# Mutating a minibinder against the molybdopterin synthase sulfur carrier subunit

Target, the alphaproteobacterial molybdopterin synthase sulfur carrier subunit: MARVMFFGRLRDIAQCSERPVPFDGALSLDAFRRLVASGDDDLARALQAESTRVAVNATIAPRSVDLVIHPGDEVAFMPPFSGG

Starting binder, 68 residues: SSDELYRLQLQLRAEASKRLPDGTEDERVEYGRRRLEEEVPDLSPEDREEFLADFRVLVRSALRAEAQ

Structure prediction before any mutation:
């Protein structure tokens, strides 16, 4: 399973700061977002927003790269800070 | 910018692990707090609190990985 971290306001939407996400094999980042949201439309919109950055295993993913998520990965969803 | 703050968070997670290999969660977060004040002294209180809350999640994850 992967471990997901929710930064900033995403903690309120997800009602947790982190959780395990069980799945087999590998998923594209887009498929992973849908799995993490699991029918929660507010969370799905927030995870898909262009302004929400993603880090995989402590490396910020470039917006133009389609990443694959594997079991054992750590994935952080990072919305913009309010001060900016 | 938000990108600069994200990069600093990830940088400080790695630095805290290196400088405080035996540090507790709270000790590593305090390290990040001091470094944030040095690097971005004009950050709003709201963004500072948000940065450190997010940083704590990163520290917790690092400690879990290191315990493996």
């Amino acid at each position: 399973m992967a471990r997901v971290m929710f930064f900033g306001r995403l903690r309120d939407i997800a009602q947790c700061s982190e959780r395990p996400v069980p799945f087999d094999g590998a998923l594209s980042l887009d498929a992973f977002r849908r799995l993490v949201a699991s029918g929660d439309d507010d969370l799905a919109r927030a995870l898909q927003a262009e302004s929400t950055r993603v880090a995989v295993n402590a490396t910020i993913a470039p917006r133009s790269v389609d990443l694959v998520i594997h079991p054992g990965d750590e994935v952080a969803f990072m919305p913009p800070f309010s001060g900016g | 910018s938000s990108d600069e703050l994200y990069r600093l968070q990830l940088q400080l997670r790695a630095e805290a692990s290196k400088r405080l290999p035996d540090g507790t969660e709270d000790e590593r977060v305090e390290y990040g707090r001091r470094r944030l004040e040095e690097e971005v002294p004009d950050l709003s209180p709201e963004d500072r609190e948000e940065f450190l809350a997010d940083f704590r999640v990163l520290v917790r994850s690092a400690l879990r990985a290191e315990a493996q």

The target site combined nonpolar strand residues (M5, F7, M78), a loop running from P79 to G83, and charged side chains including R11, E18, R53 and E74. The binder met it with helices 1 and 3. All structures and effects on binding here were computed, so they are plausible guesses rather than measurements.

## 1. Q11→R

Q11→R, in helix 1, was predicted to be neutral. Neither side chain made a lasting contact with the target, and the starting design remained the running best.

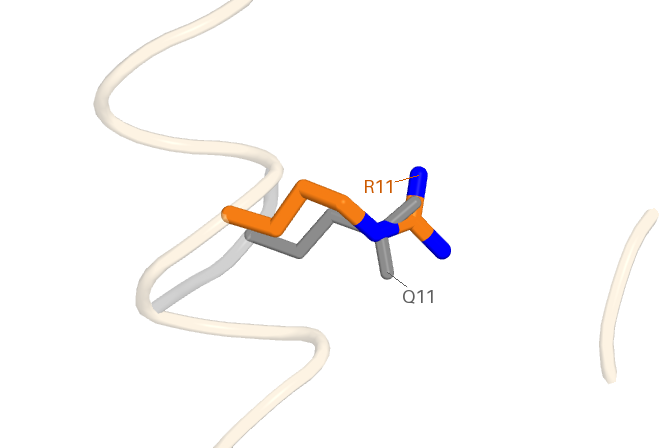
Q11→R, with the old side chain gray and the new one orange; target residues, blue elsewhere, are too distant to appear. Each close-up shows one of several predicted models, with close polar atoms joined by dashes; a bond that most other predictions lack is treated as absent in the text.

## 2. L58→A

L58→A, in helix 3, ranked higher and became the running best. Leucine had rested against target M5 and F7, which alanine only grazed. Binder Y6 and V57 now reached target F7, while binder R64 moved away from the like-charged target R3. The smaller residue may have let its neighbors settle better in this background.

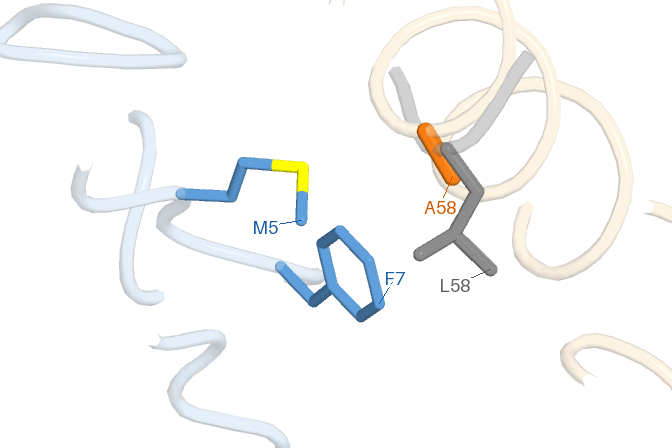
L58→A beside target M5 and F7.

## 3. L10→F, Q11→R and E50→Q

Together, L10→F, Q11→R and E50→Q were predicted to be beneficial, and all were carried forward. In helix 1, leucine had touched target A58 and I60, whereas phenylalanine spread over target F7, A55, A58 and M78, a nonpolar patch suited to a ring. In helix 3, Q50 stayed against target G8 and F81 but lacked glutamate's hydrogen bond to the G8 backbone and salt bridge to target R11. Binder R11 made no stable contact. The ring was a plausible contributor, but its share was not isolated.

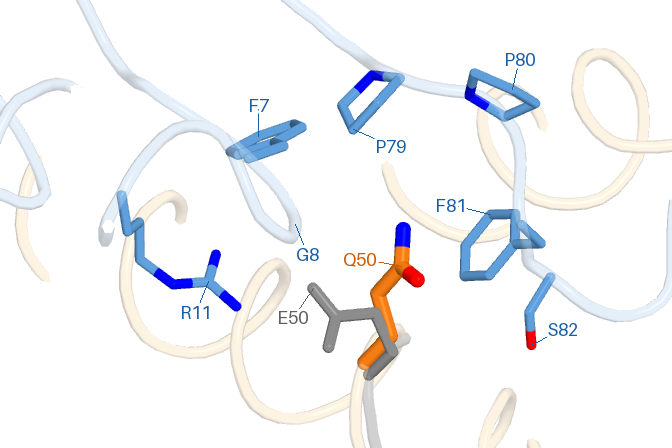
E50→Q among target residues including G8, R11 and F81.

## 4. L5→R, Q9→E and A53→Q

The combination of L5→R, Q9→E and A53→Q ranked far lower and was dropped. Binder L5 and Q9 had lain against target F81 and F7, respectively, and binder A53 had brushed target R11. The variant could not be placed reliably. New charges beside aromatic surfaces may have been costly, though no single mutation could be blamed.

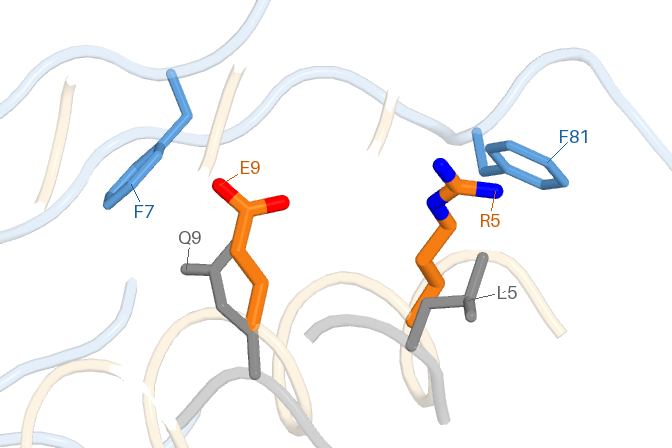
Q9→E and L5→R with target F7 and F81.

## 5. A58→L

The reversion A58→L was predicted to be harmless but was not kept. Leucine regained target M5 and F7, while binder Y6, Q9 and F10 all lost target F7. The helices seemed to trade access to that ring, and alanine's earlier advantage did not show in this background.

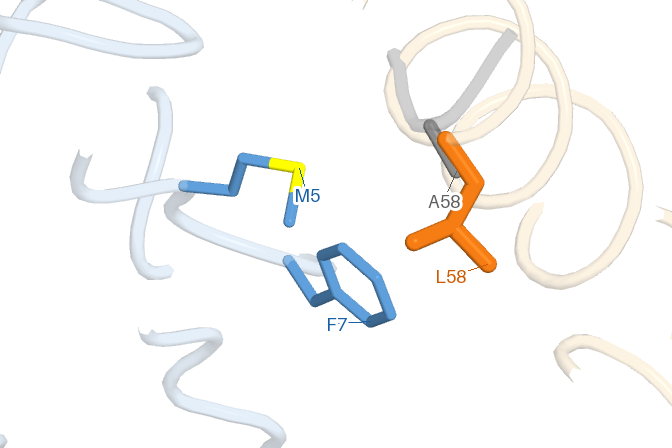
A58→L facing target M5 and F7.

## 6. A65→K

A65→K, near the end of helix 3, ranked about level, leaving the running best unchanged. Alanine had skimmed target R3, and lysine found no steady partner, suggesting a peripheral position.

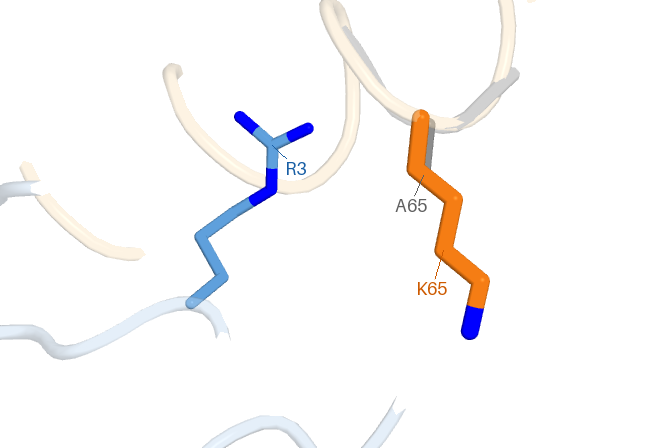
A65→K near target R3.

## 7. L5→A, D54→L and A65→W

L5→A, D54→L and A65→W were jointly predicted to be strongly deleterious and were discarded. No dependable binding geometry emerged. In the running best, L5 had leaned on target F81, and A65 had scarcely reached target R3. Binder D54, in helix 3, had contacted target F7, hydrogen-bonded to the target G8 backbone and paired with target R11. Leucine could supply neither polar interaction, but this step did not separate the mutations.

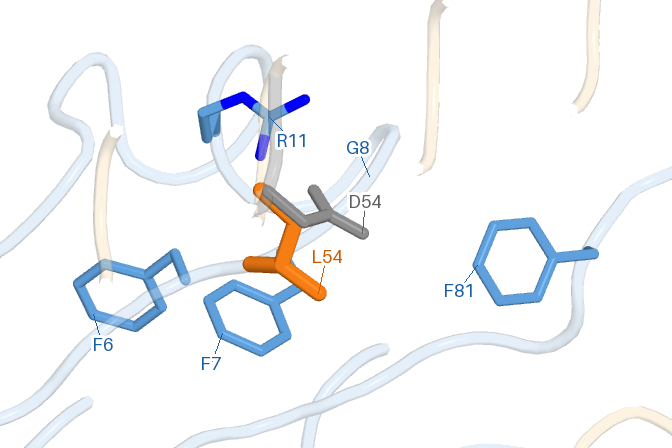
D54→L laid onto the earlier design's pose, with target F7, G8, R11 and F81.

## 8. S2→V, D54→Y and R60→N

With S2→V, D54→Y and R60→N, the design was predicted to bind far worse and was set aside. The binder shifted: Y54 lay on target F7, A55, A76 and M78, largely the patch used by binder F10, and aspartate's polar links were gone. V2 lost serine's hydrogen bond to the target F81 backbone, and N60 lost a faint contact with target S17 and E18. The new aromatic packing apparently did not offset the combined disruption.

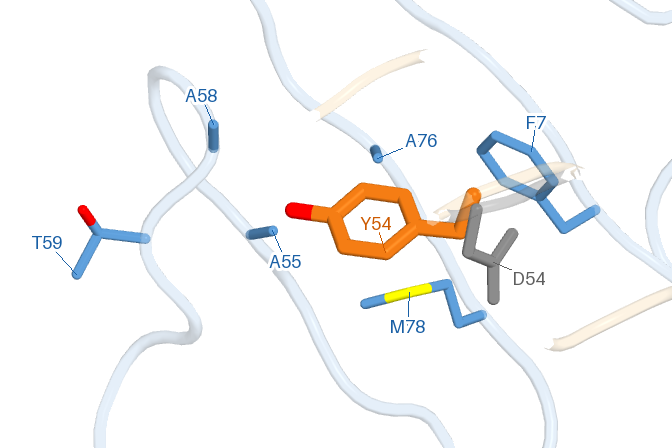
D54→Y with the old binder laid onto the new pose, near target F7, A55, A76 and M78.

## 9. Y6→K

Y6→K, in helix 1, was computed to be highly unfavorable and was rejected. Tyrosine had nestled among target F7, M78 and F81 and hydrogen-bonded to the target P79 backbone. The lysine variant had no trustworthy placement, probably because a flexible, charged chain suited this greasy hollow poorly.

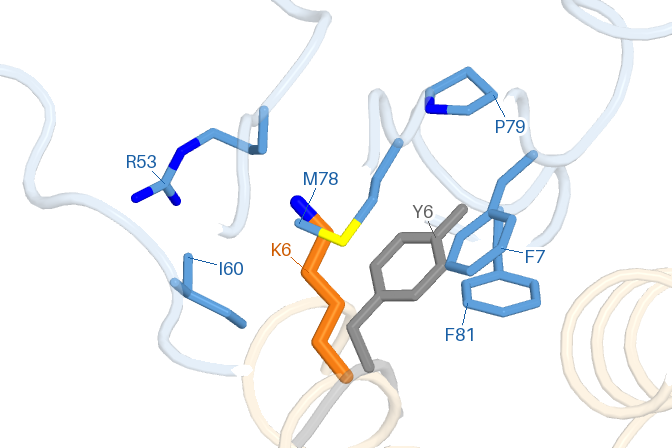
Y6→K laid onto the earlier design's pose, with target F7, M78, P79 and F81.

## 10. Q50→L

Q50→L ranked lower, so glutamine stayed. Leucine held on to target F81 but lost target G8. An unbranched, polar side chain may fit better against the exposed backbone of that glycine.

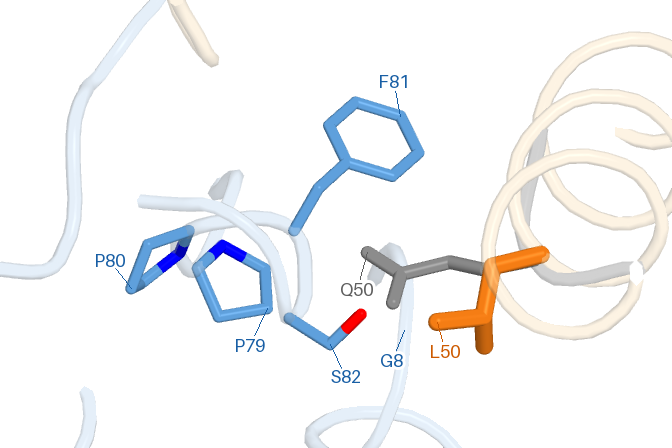
Q50→L beside target G8 and P79 through S82.

## 11. D54→L

On its own, D54→L was predicted to be very harmful and was not adopted. The binder could no longer be positioned with confidence, so this mutation alone could have accounted for step 7. Leucine is close to aspartate in shape, which pointed to the carboxylate's bonds with target G8 and R11 as the likely loss.

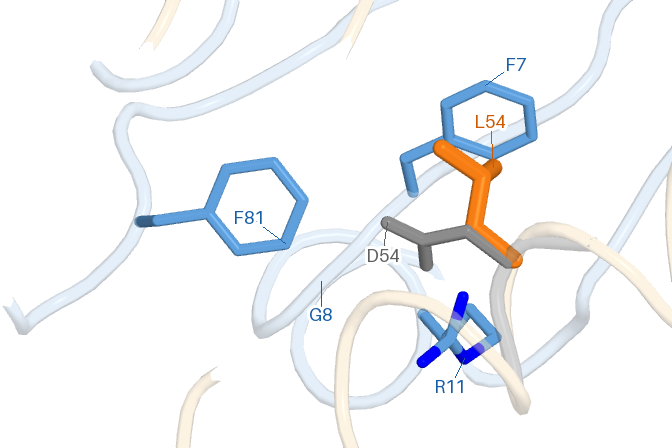
D54→L laid onto the earlier design's pose, beside target F7, G8, R11 and F81.

## 12. F10→Y

The F10→Y variant was predicted to bind worse, and phenylalanine was retained. Tyrosine kept target A55 and A58 but lost target F7 and M78. Its hydroxyl was presumably hard to accommodate on this nonpolar patch and displaced the ring.

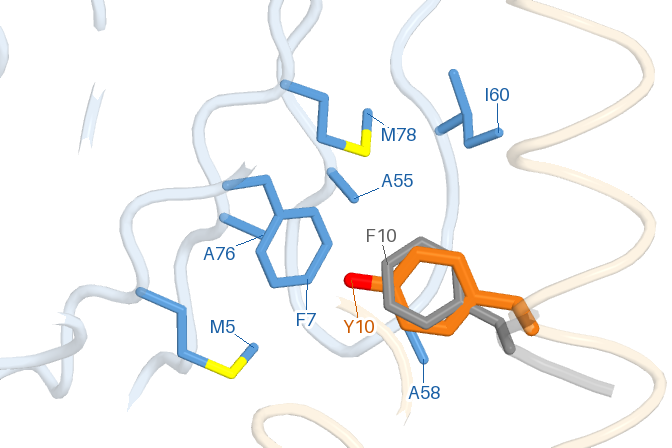
F10→Y among target residues including F7, A55, A58 and M78.

## 13. E37→Q, E46→A and A58→L

E37→Q, E46→A and A58→L were predicted to be neutral as a set, and the running best stood. Binder position 37, in helix 2, stayed off the target, while A46 gave up glutamate's hydrogen bond to target S82. As in step 5, binder L58 covered target M5 and F7 while helix 1 lost its hold on F7. Binder R13 gained a salt bridge to target E74, so gains and losses may have balanced.

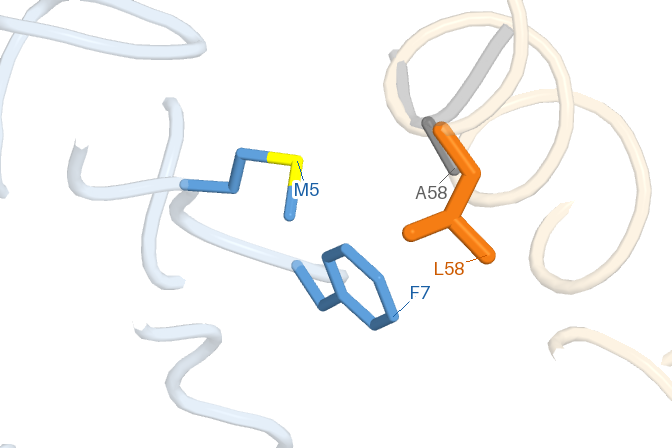
A58→L next to target M5 and F7.

## 14. F51→M

F51→M, in helix 3, was predicted to be helpful and gave the new running best. Both side chains sat against target F81, so the local contacts did not explain the gain. Salt bridges appeared elsewhere, from binder R13 to target E74 and from binder R60 to target E18. Flexible methionine may have let the helices seat more comfortably.

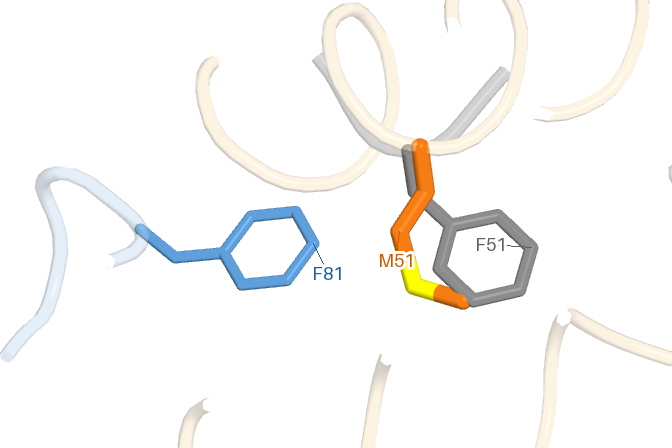
F51→M against target F81.

## 15. Q50→E, V57→L and A65→R

The variant with Q50→E, V57→L and A65→R ranked far lower and was abandoned. E50 kept target G8 but lost target F81, L57 touched target M5, F7 and S17 as valine had, and R65 gained a salt bridge to target E74. Elsewhere, binder R7 left target I60 and approached the like-charged target R53. Lost packing and repulsion may have outweighed the new pairing, but the responsible mutation was unclear.

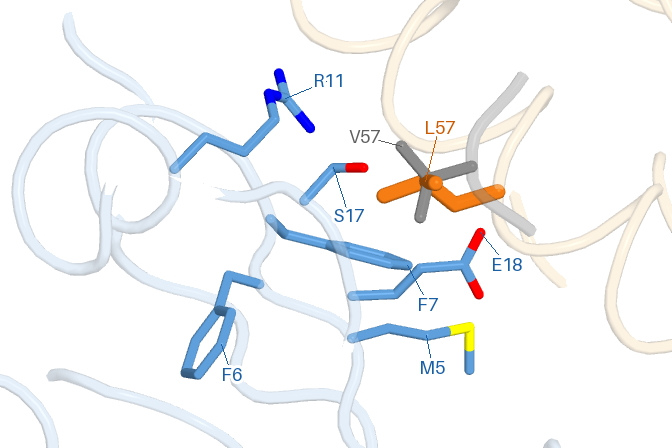
V57→L with target residues including M5, F7 and S17.

## 16. Y6→L, Q50→Y and A53→E

Combined, Y6→L, Q50→Y and A53→E were computed to be unfavorable and were not kept. L6 retained target M78 and F81 and reached target R53 and I60, but lost target F7 and the hydrogen bond to P79. Y50 exchanged target F81 for target R9, and E53 pressed against target R11. Losses at binder position 6 or 50 could each have contributed.

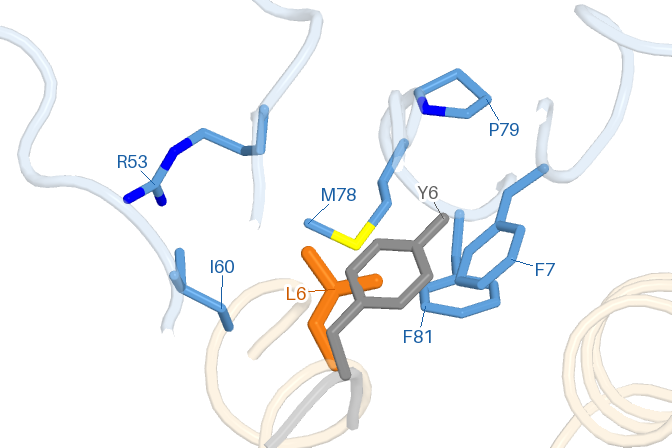
Y6→L among target F7, R53, I60, M78, P79 and F81.

## 17. Y6→F

Y6→F was predicted to be neutral, and tyrosine stayed. Phenylalanine kept target M78 and F81, traded target F7 for R53 and I60, and made no hydrogen bond to target P79. Read alongside the lysine and leucine variants, this suggested that the ring mattered more than its hydroxyl.

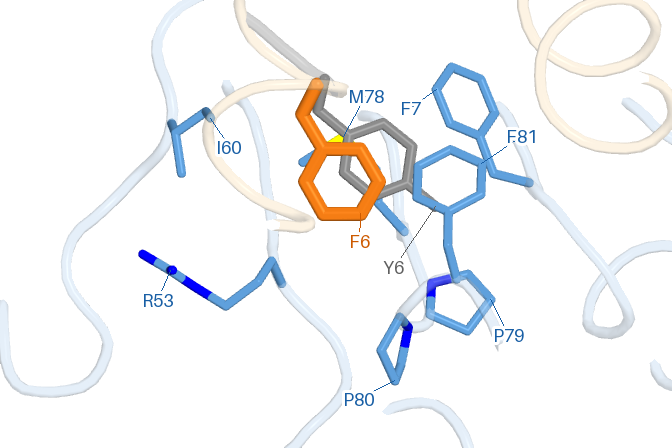
Y6→F surrounded by target residues including R53, I60, M78 and F81.

## 18. R64→H

R64→H, late in helix 3, was predicted to be harmless but was not carried forward. Histidine lost arginine's salt bridge to target E18, perhaps tolerably because binder R60 also paired with that glutamate.

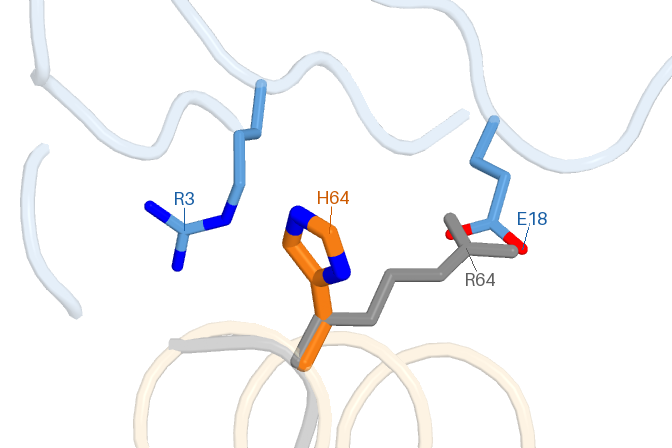
R64→H near target R3 and E18.

## The final design and what the target wants

The overall best came from step 14: SSDELYRLQFRLRAEASKRLPDGTEDERVEYGRRRLEEEVPDLSPEDREQMLADFRVAVRSALRAEAQ

It carried L10→F, Q11→R, E50→Q, F51→M and L58→A, ranked far higher than the start and had a confidently predicted interface.

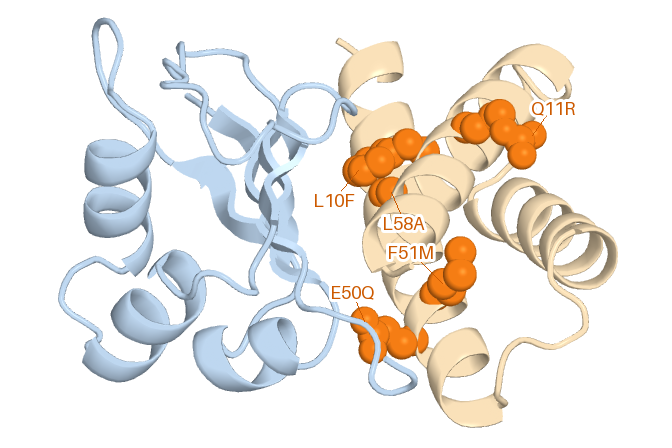
The final complex, with the target pale blue, the binder pale orange and side chains that differ from the start as orange spheres.

The predictions favored aromatic rings on binder helix 1: tyrosine or phenylalanine at position 6 against target M78 and F81, and phenylalanine at 10 over target F7, A55, A58 and M78. On helix 3, they favored aspartate at 54 for target G8 and R11, glutamine over leucine at 50, and methionine over phenylalanine at 51. Alanine sufficed at 58, although its advantage depended on the background. Binder positions 11, 64 and 65 tolerated the single mutations tried.

The predictions argued against lysine at binder position 6, a hydroxyl on the ring at 10 and a nonpolar replacement at 54. Charges at 5 and 9 were suspect too, though tested only in combination.